Designing a minibinder against a Rubrivirga DUF2442 protein

The target is a DUF2442 domain-containing protein from Rubrivirga, or possibly one domain of it. Its binding site is an exposed strand edge, bordered by phenylalanines and acidic side chains.

Target sequence: MALRTIVSARPAHEGVLHVRFASGEERLFDTRPFQRSDFFQRLADPGYFAQVRVEAGTVTWPEGHDFDPGTVFARGEEVGASAGRAR

Starting binder, 93 residues: GKRVEAMFIIARDPEGAGIRKKVDFDTPEPVAEKAEAARKIAESFAEKYADNPNITIYVDALIDGEATEILPGPMKNAVETADKAVRILEALQ

Predicted complex (target, then binder):
């Protein structure tokens, strides 16, 4: 069972997702550092990136790309808690 | 029983980025066809990632709307583990 269940996600801006967890917490998760990997080059395409959906508690894309929701939580930036510090 | 919606075979790196492939369970296909689909995915991942020790291959399932670990740990024999997972999920339905 995933430590941090994602219940919704949408693109926020280029390569970044706005995600909401079952706990009610919301995070901005930047996928761009991962787009250099063999797994994730497809996410650099904005049209493909926009096809994100939530399935089985995490974000997924039509060709099977996903993230562990614990990674999304741990690396995500809290929404609204540090807007002035998210520079 | 439980509502088994899908099984997932997942290849994931240490940072949590990965590829998952789904076998639907809420369809009329016989279990043998679901097992064959799972076997083909497991074989493909095992072959594709055989030379990368950092990639973990494992299974999850979507049961009653929740992602659920149905077999512990990484797959040592991907085909055998995928087949076992299908049988466990069939028994839960």
């Amino acid at each position: 069972m995933a430590l941090r269940t994602i219940v919704s996600a949408r693109p926020a801006h280029e390569g970044v997702l706005h995600v909401r967890f079952a706990s009610g917490e919301e995070r901005l998760f930047d996928t761009r550092p991962f787009q250099r990997s063999d797994f994730f080059q497809r996410l650099a395409d904005p049209g493909y990136f926009a096809q994100v959906r939530v399935e089985a508690g995490t974000v997924t894309w039509p060709e099977g790309h996903d993230f562990d929701p614990g990674t999304v939580f741990a690396r995500g930036e809290e929404v609204g808690a540090s807007a002035g510090r998210a520079r | 029983g439980k509502r088994v919606e899908a099984m997932f075979i997942i290849a994931r790196d240490p940072e949590g980025a990965g590829i998952r492939k789904k076998v639907d369970f809420d369809t009329p296909e016989p279990v043998a066809e679901k097992a064959e689909a799972a076997r083909k995915i497991a074989e493909s991942f095992a072959e594709k990632y055989a030379d990368n020790p950092n990639i973990t291959i494992y299974v999850d399932a979507l049961i009653d709307g929740e992602a659920t670990e149905i077999l512990p740990g990484p797959m040592k024999n991907a085909v055998e583990t995928a087949d076992k997972a299908v049988r466990i999920l069939e028994a839960l339905q």

The binder's second strand pairs with the target's edge, with backbone hydrogen bonds from G16, G18 and R20 to target D68, D66 and G64, respectively. Between them, binder A17 rests against target F34, F40 and F67, and I19 against F39, G64 and H65. All structures and substitution effects here are computed rather than measured.

1. With A17N+I19S, the binder's predicted affinity falls sharply, and no reliable complex emerges. Both substitutions put polar groups where nonpolar side chains met the target's phenylalanines. Burying such groups without hydrogen-bond partners is costly, a plausible explanation, although their separate effects are unknown.

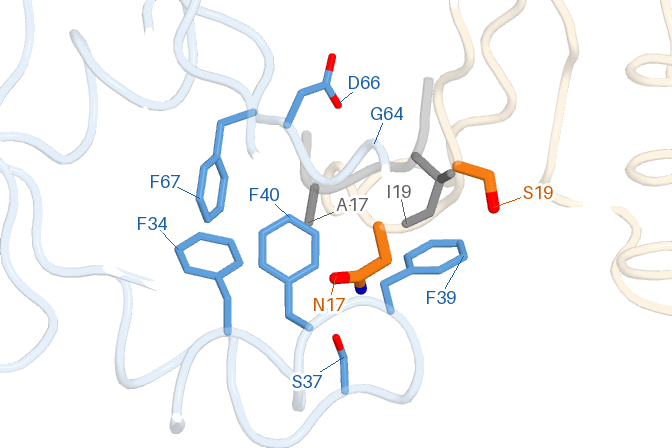
A17N+I19S laid over the earlier pose near target F34, F39, F40 and F67, with old side chains gray, new ones orange and target residues blue. Each close-up shows one of several predicted models, with close polar atoms joined by dashes; the text follows the consensus of the predictions, so the two can differ.

2. The R12E+G16K+I55R variant loses much of its predicted affinity and has no dependable pose. Binder R12 formed salt bridges with target D66 and D68, which glutamate would probably repel. Lysine also adds bulk at G16, where the backbones pair, and arginine brings charge to I55's contact with target F39. Any of these could contribute.

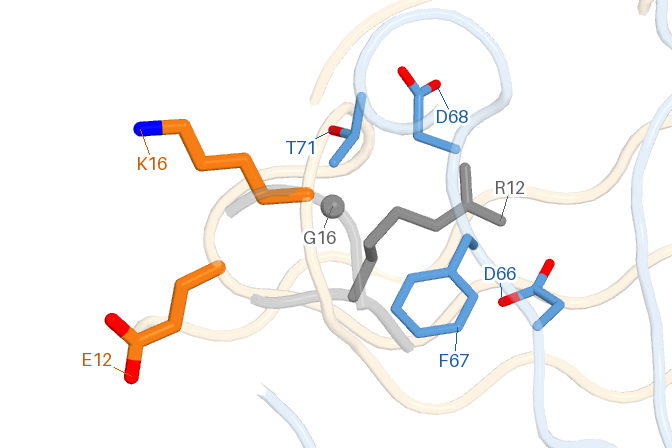
R12E+G16K laid over the earlier pose, with target D66, F67, D68 and T71.

3. Predicted binding improves after E15M, and this becomes the working design. The loop residue keeps its backbone hydrogen bond to target T71 but trades a salt bridge with R75 for packing against it. Methionine may suit the arginine's aliphatic stem and nearby target F34 better than a carboxylate does. Elsewhere, binder R20 gains packing on target G64, while D13 loses touch with target F39.

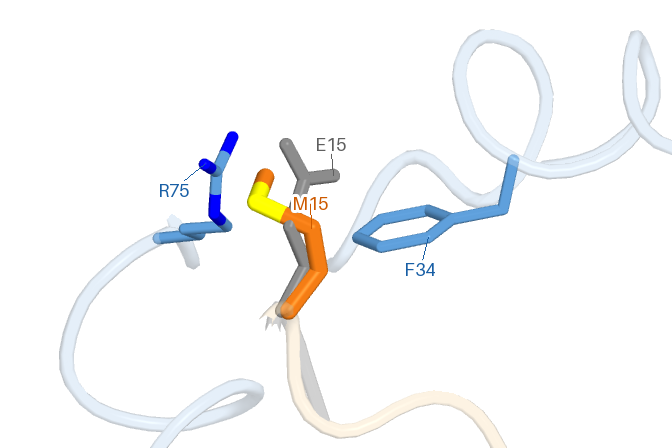
E15M beside target F34 and R75.

4. Next is R12H, predicted to bind more loosely than the working design. Histidine, on the first strand, packs against target D66 and D68, but the salt bridge to D66 becomes a hydrogen bond. Binder R20 also loses its packing on target G64. A shorter, mostly neutral side chain seems a poorer match for the two aspartates.

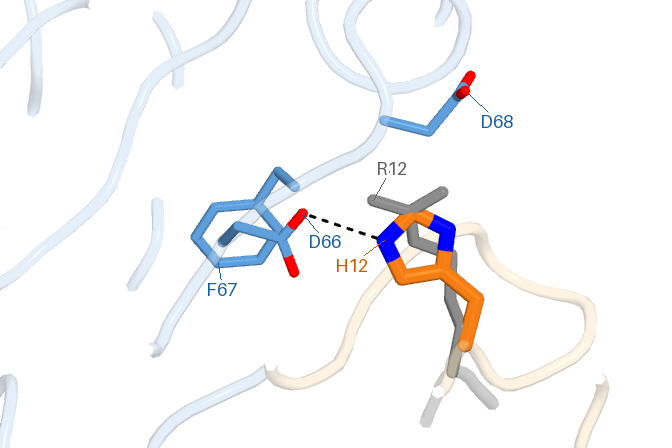
R12H beside target D66, F67 and D68.

5. For R12K+R20H+Y58R, the predicted verdict is an improved binder, and all three substitutions are carried forward. K12 forms salt bridges with both target D66 and D68, where arginine in the working design bridged only D66. H20 preserves the strand pairing, exchanges the D66 salt bridge for a hydrogen bond, and adds another to the target G64 backbone. On the third strand, Y58 had no steady contact, whereas R58 reaches target D68 with a salt bridge. Binder D13 also regains target F39. The aspartates appear better matched overall, but no single substitution can take the credit.

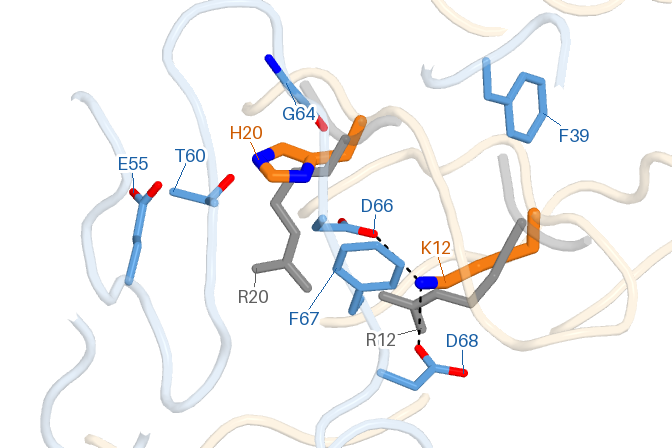
R20H+R12K, with target G64, D66, F67 and D68.

6. With A11V+L62M, computed affinity drops steeply. Valine on the first strand packs against target F39 as alanine did, and M62 on the third touches target A56, where leucine had no steady contact in the working design. Only the contact between binder D13 and target F39 disappears, so the contacts do not explain so large a loss.

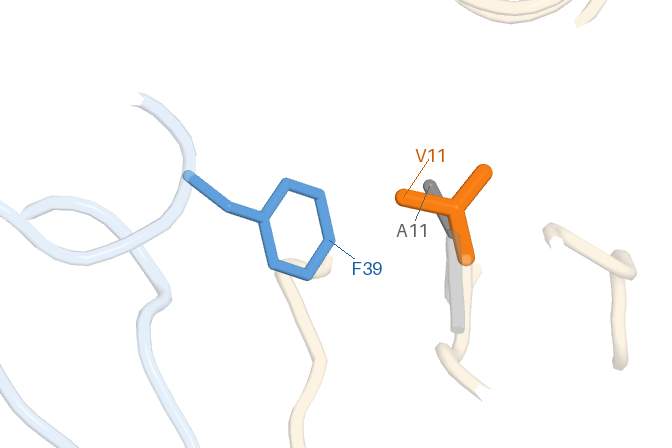
A11V beside target F39.

7. The G16Y+H20Y variant suffers a large loss of predicted affinity, with no trustworthy pose. Both positions hydrogen-bond to the target's backbone. An aromatic ring in place of G16 may crowd that pairing, and tyrosine may be unable to reproduce H20's side-chain bonds to target G64 and D66.

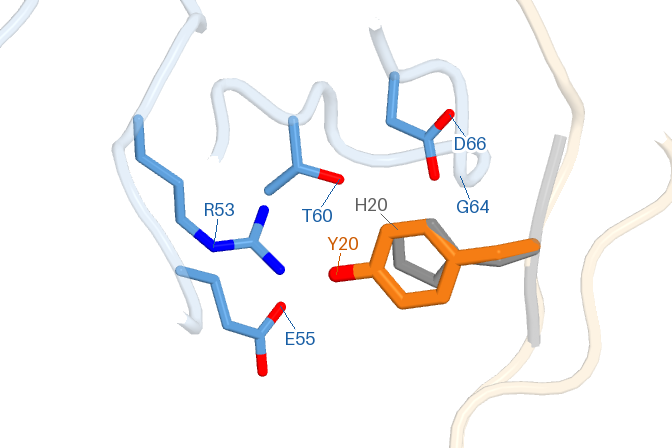
H20Y laid over the earlier pose, with target E55, T60, G64 and D66.

8. Modelled binding deteriorates badly after A17G+K22V+R58E, and the placement of the binder becomes uncertain. Glycine removes the methyl group that sat among the target's phenylalanines, valine cannot make K22's salt bridge to target E55, and E58 reverses the charge facing target D68. The loss could come from any or all of them.

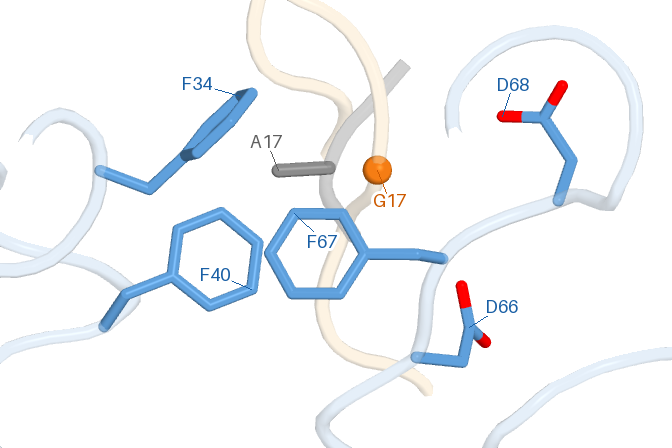
A17G among target F34, F40 and F67.

9. The next variant, K22F+A67V, is predicted to be a much looser binder and yields no convincing complex. Phenylalanine gives up the salt bridge to target E55 at the far end of the paired strand. Valine enlarges a fourth-strand residue already touching target A56, so lost charge pairing and crowding are both possible causes.

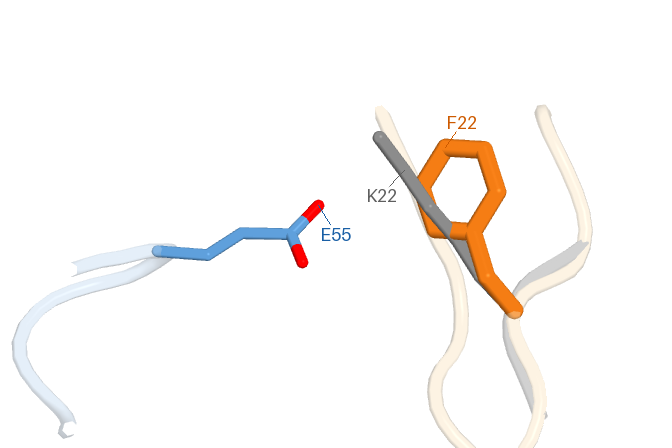
K22F laid over the earlier pose, beside target E55.

10. For A17Y+H20T, the prediction is a severely impaired binder without a settled pose. Tyrosine is probably too large for the space alanine occupies among target F34, F40 and F67. Threonine suits a strand but may be too short to make H20's side-chain hydrogen bonds.

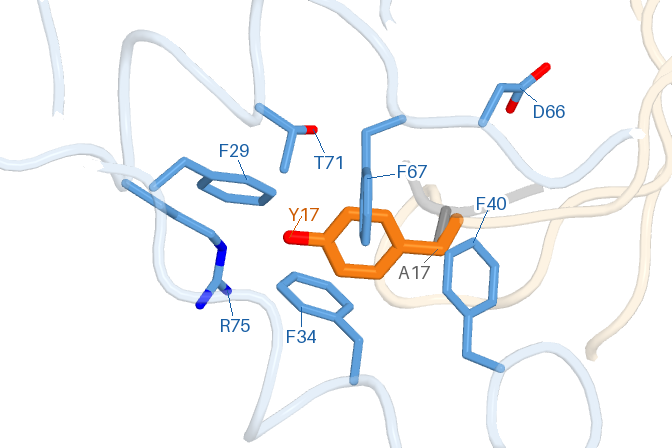
A17Y laid over the earlier pose, with target F34, F40 and F67.

11. With M15F+G16R+I55Q, expected affinity plunges and no pose is dependable. A rigid ring replaces the flexible methionine lying against target F34 and R75, and a polar amide replaces isoleucine on target F39. Arginine joins lysine and tyrosine as a large replacement for G16 in a poorly faring variant. That suggests little room there, although each came with other substitutions.

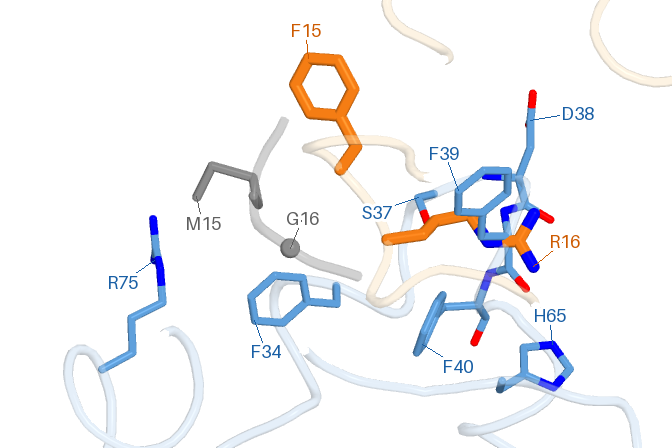
M15F+G16R laid over the earlier pose, with target F34, F39, F40 and R75.

12. The F8L+K12A+A67G variant loses heavily in predicted affinity, and its pose is unreliable. Alanine cannot make K12's salt bridges to target D66 and D68, while the other two substitutions shrink side chains that packed on target A56. The charge loss fits the earlier results at position 12, but reduced packing may matter too.

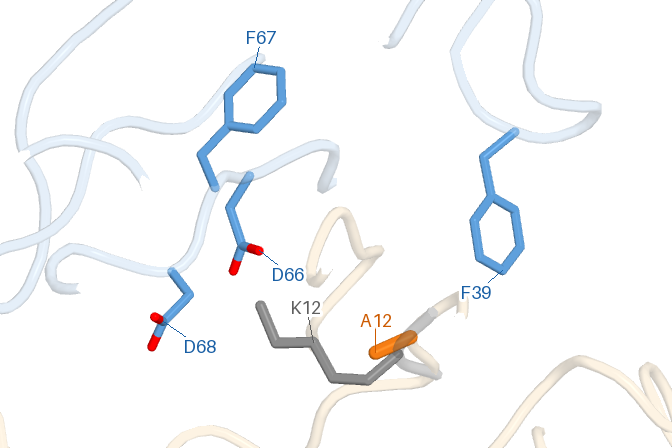
K12A beside target D66, F67 and D68.

13. Computed binding weakens after R58K. Lysine retains the salt bridge to target D68, and the one contact lost is between binder M15 and target R75. Arginine's longer reach and broader charged group may hold the interface in a better position, but the contacts leave the reason open.

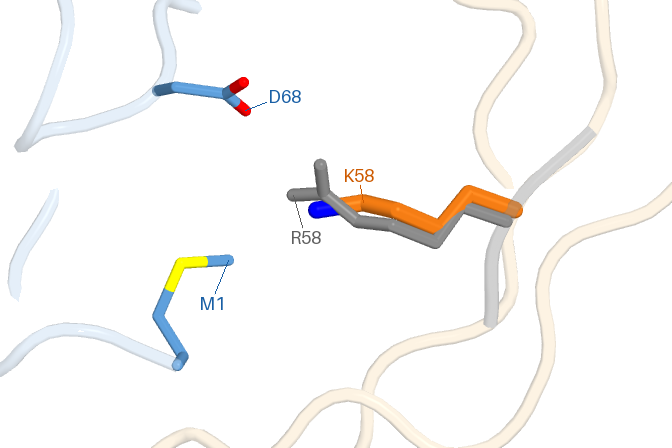
R58K with target M1 and D68.

14. With A17P alone, the binder is predicted to bind far more loosely than the working design. Proline still touches target F34, F40 and F67, although binder M15 loses its packing on target R75. Proline lacks an amide hydrogen and restricts the backbone, so it probably strains the strand that pairs with the target. A nonpolar side chain is apparently not enough here.

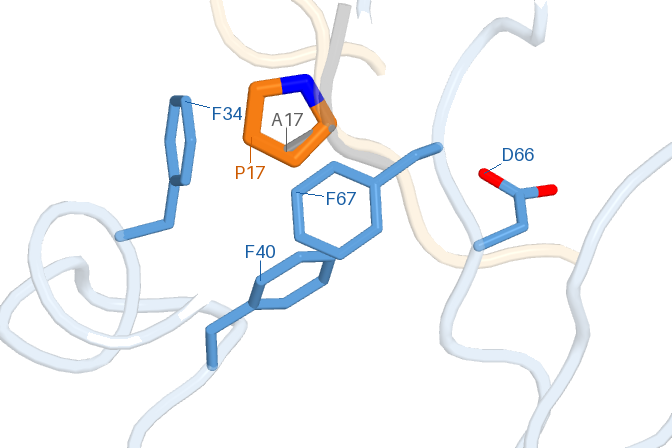
A17P among target F34, F40 and F67.

15. For A17P+F25S, the predicted verdict is again a greatly impaired binder, this time with no reliable pose. Binder F25 lies in a loop and had no steady target contact. Serine might loosen the binder's own packing, but proline already causes a large loss by itself.

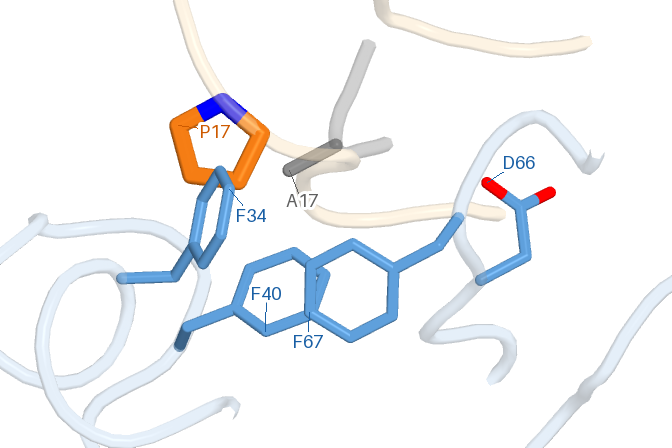
A17P laid over the earlier pose, with target F34, F40, D66 and F67.

16. With A11V+I55L, predicted affinity rises, and both substitutions are kept. V11 and L55 pack on target F39, as their predecessors did, while binder D13 loses that contact. A closer nonpolar fit around the ring could explain the gain, though the contacts do not show which substitution supplies it. Since A11V and the lost D13 contact also occur in variant 6, L62M is the likelier cause of that earlier drop.

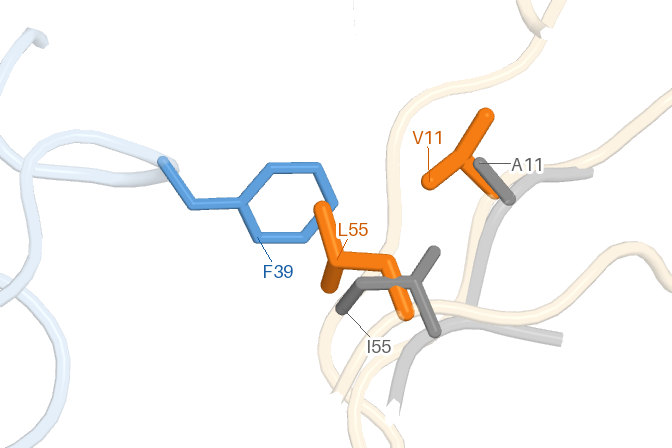
I55L+A11V around target F39.

Variant 16 is the best design overall, carrying A11V+R12K+E15M+R20H+I55L+Y58R. Its interface is modelled with confidence, and its predicted binding is far better than that of the starting binder.

Final binder: GKRVEAMFIIVKDPMGAGIHKKVDFDTPEPVAEKAEAARKIAESFAEKYADNPNLTIRVDALIDGEATEILPGPMKNAVETADKAVRILEALQ

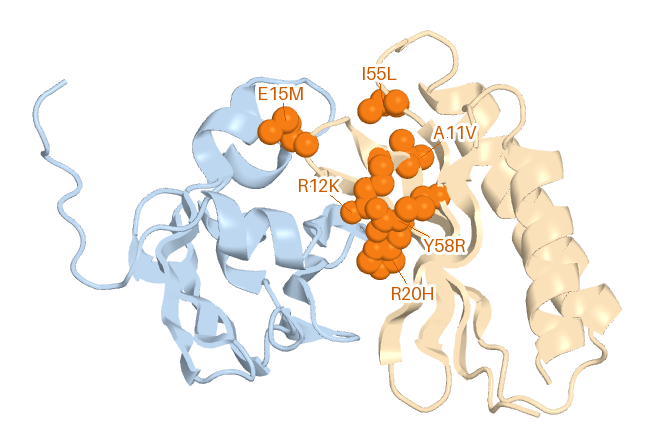
The final complex, with the target pale blue, the binder pale orange and side chains that differ from the start shown as orange spheres.

For this target, the predictions favor a regular binder strand whose backbone pairs with target D68, D66 and G64 through positions 16, 18 and 20. They favor keeping glycine at 16 and alanine at 17, where a methyl group sits among target F34, F40 and F67. Target F39 is best surrounded by nonpolar side chains, here binder V11, I19, Y49 and L55. Methionine is preferred to glutamate at 15, against target F34 and R75, while binder F8, L62 and A67 are best left as they are near target A56.

On the acidic side, the predictions favor lysine or arginine at binder position 12 for target D66 and D68, arginine over lysine at 58 for D68, and lysine at 22 for E55, with H20 supplying hydrogen bonds. They argue most directly against proline at 17 and histidine at 12. On the less certain evidence of combined substitutions, they also disfavor bulk at 16 or 17, methionine at 62, polar groups against the phenylalanines, and acidic residues facing the aspartates.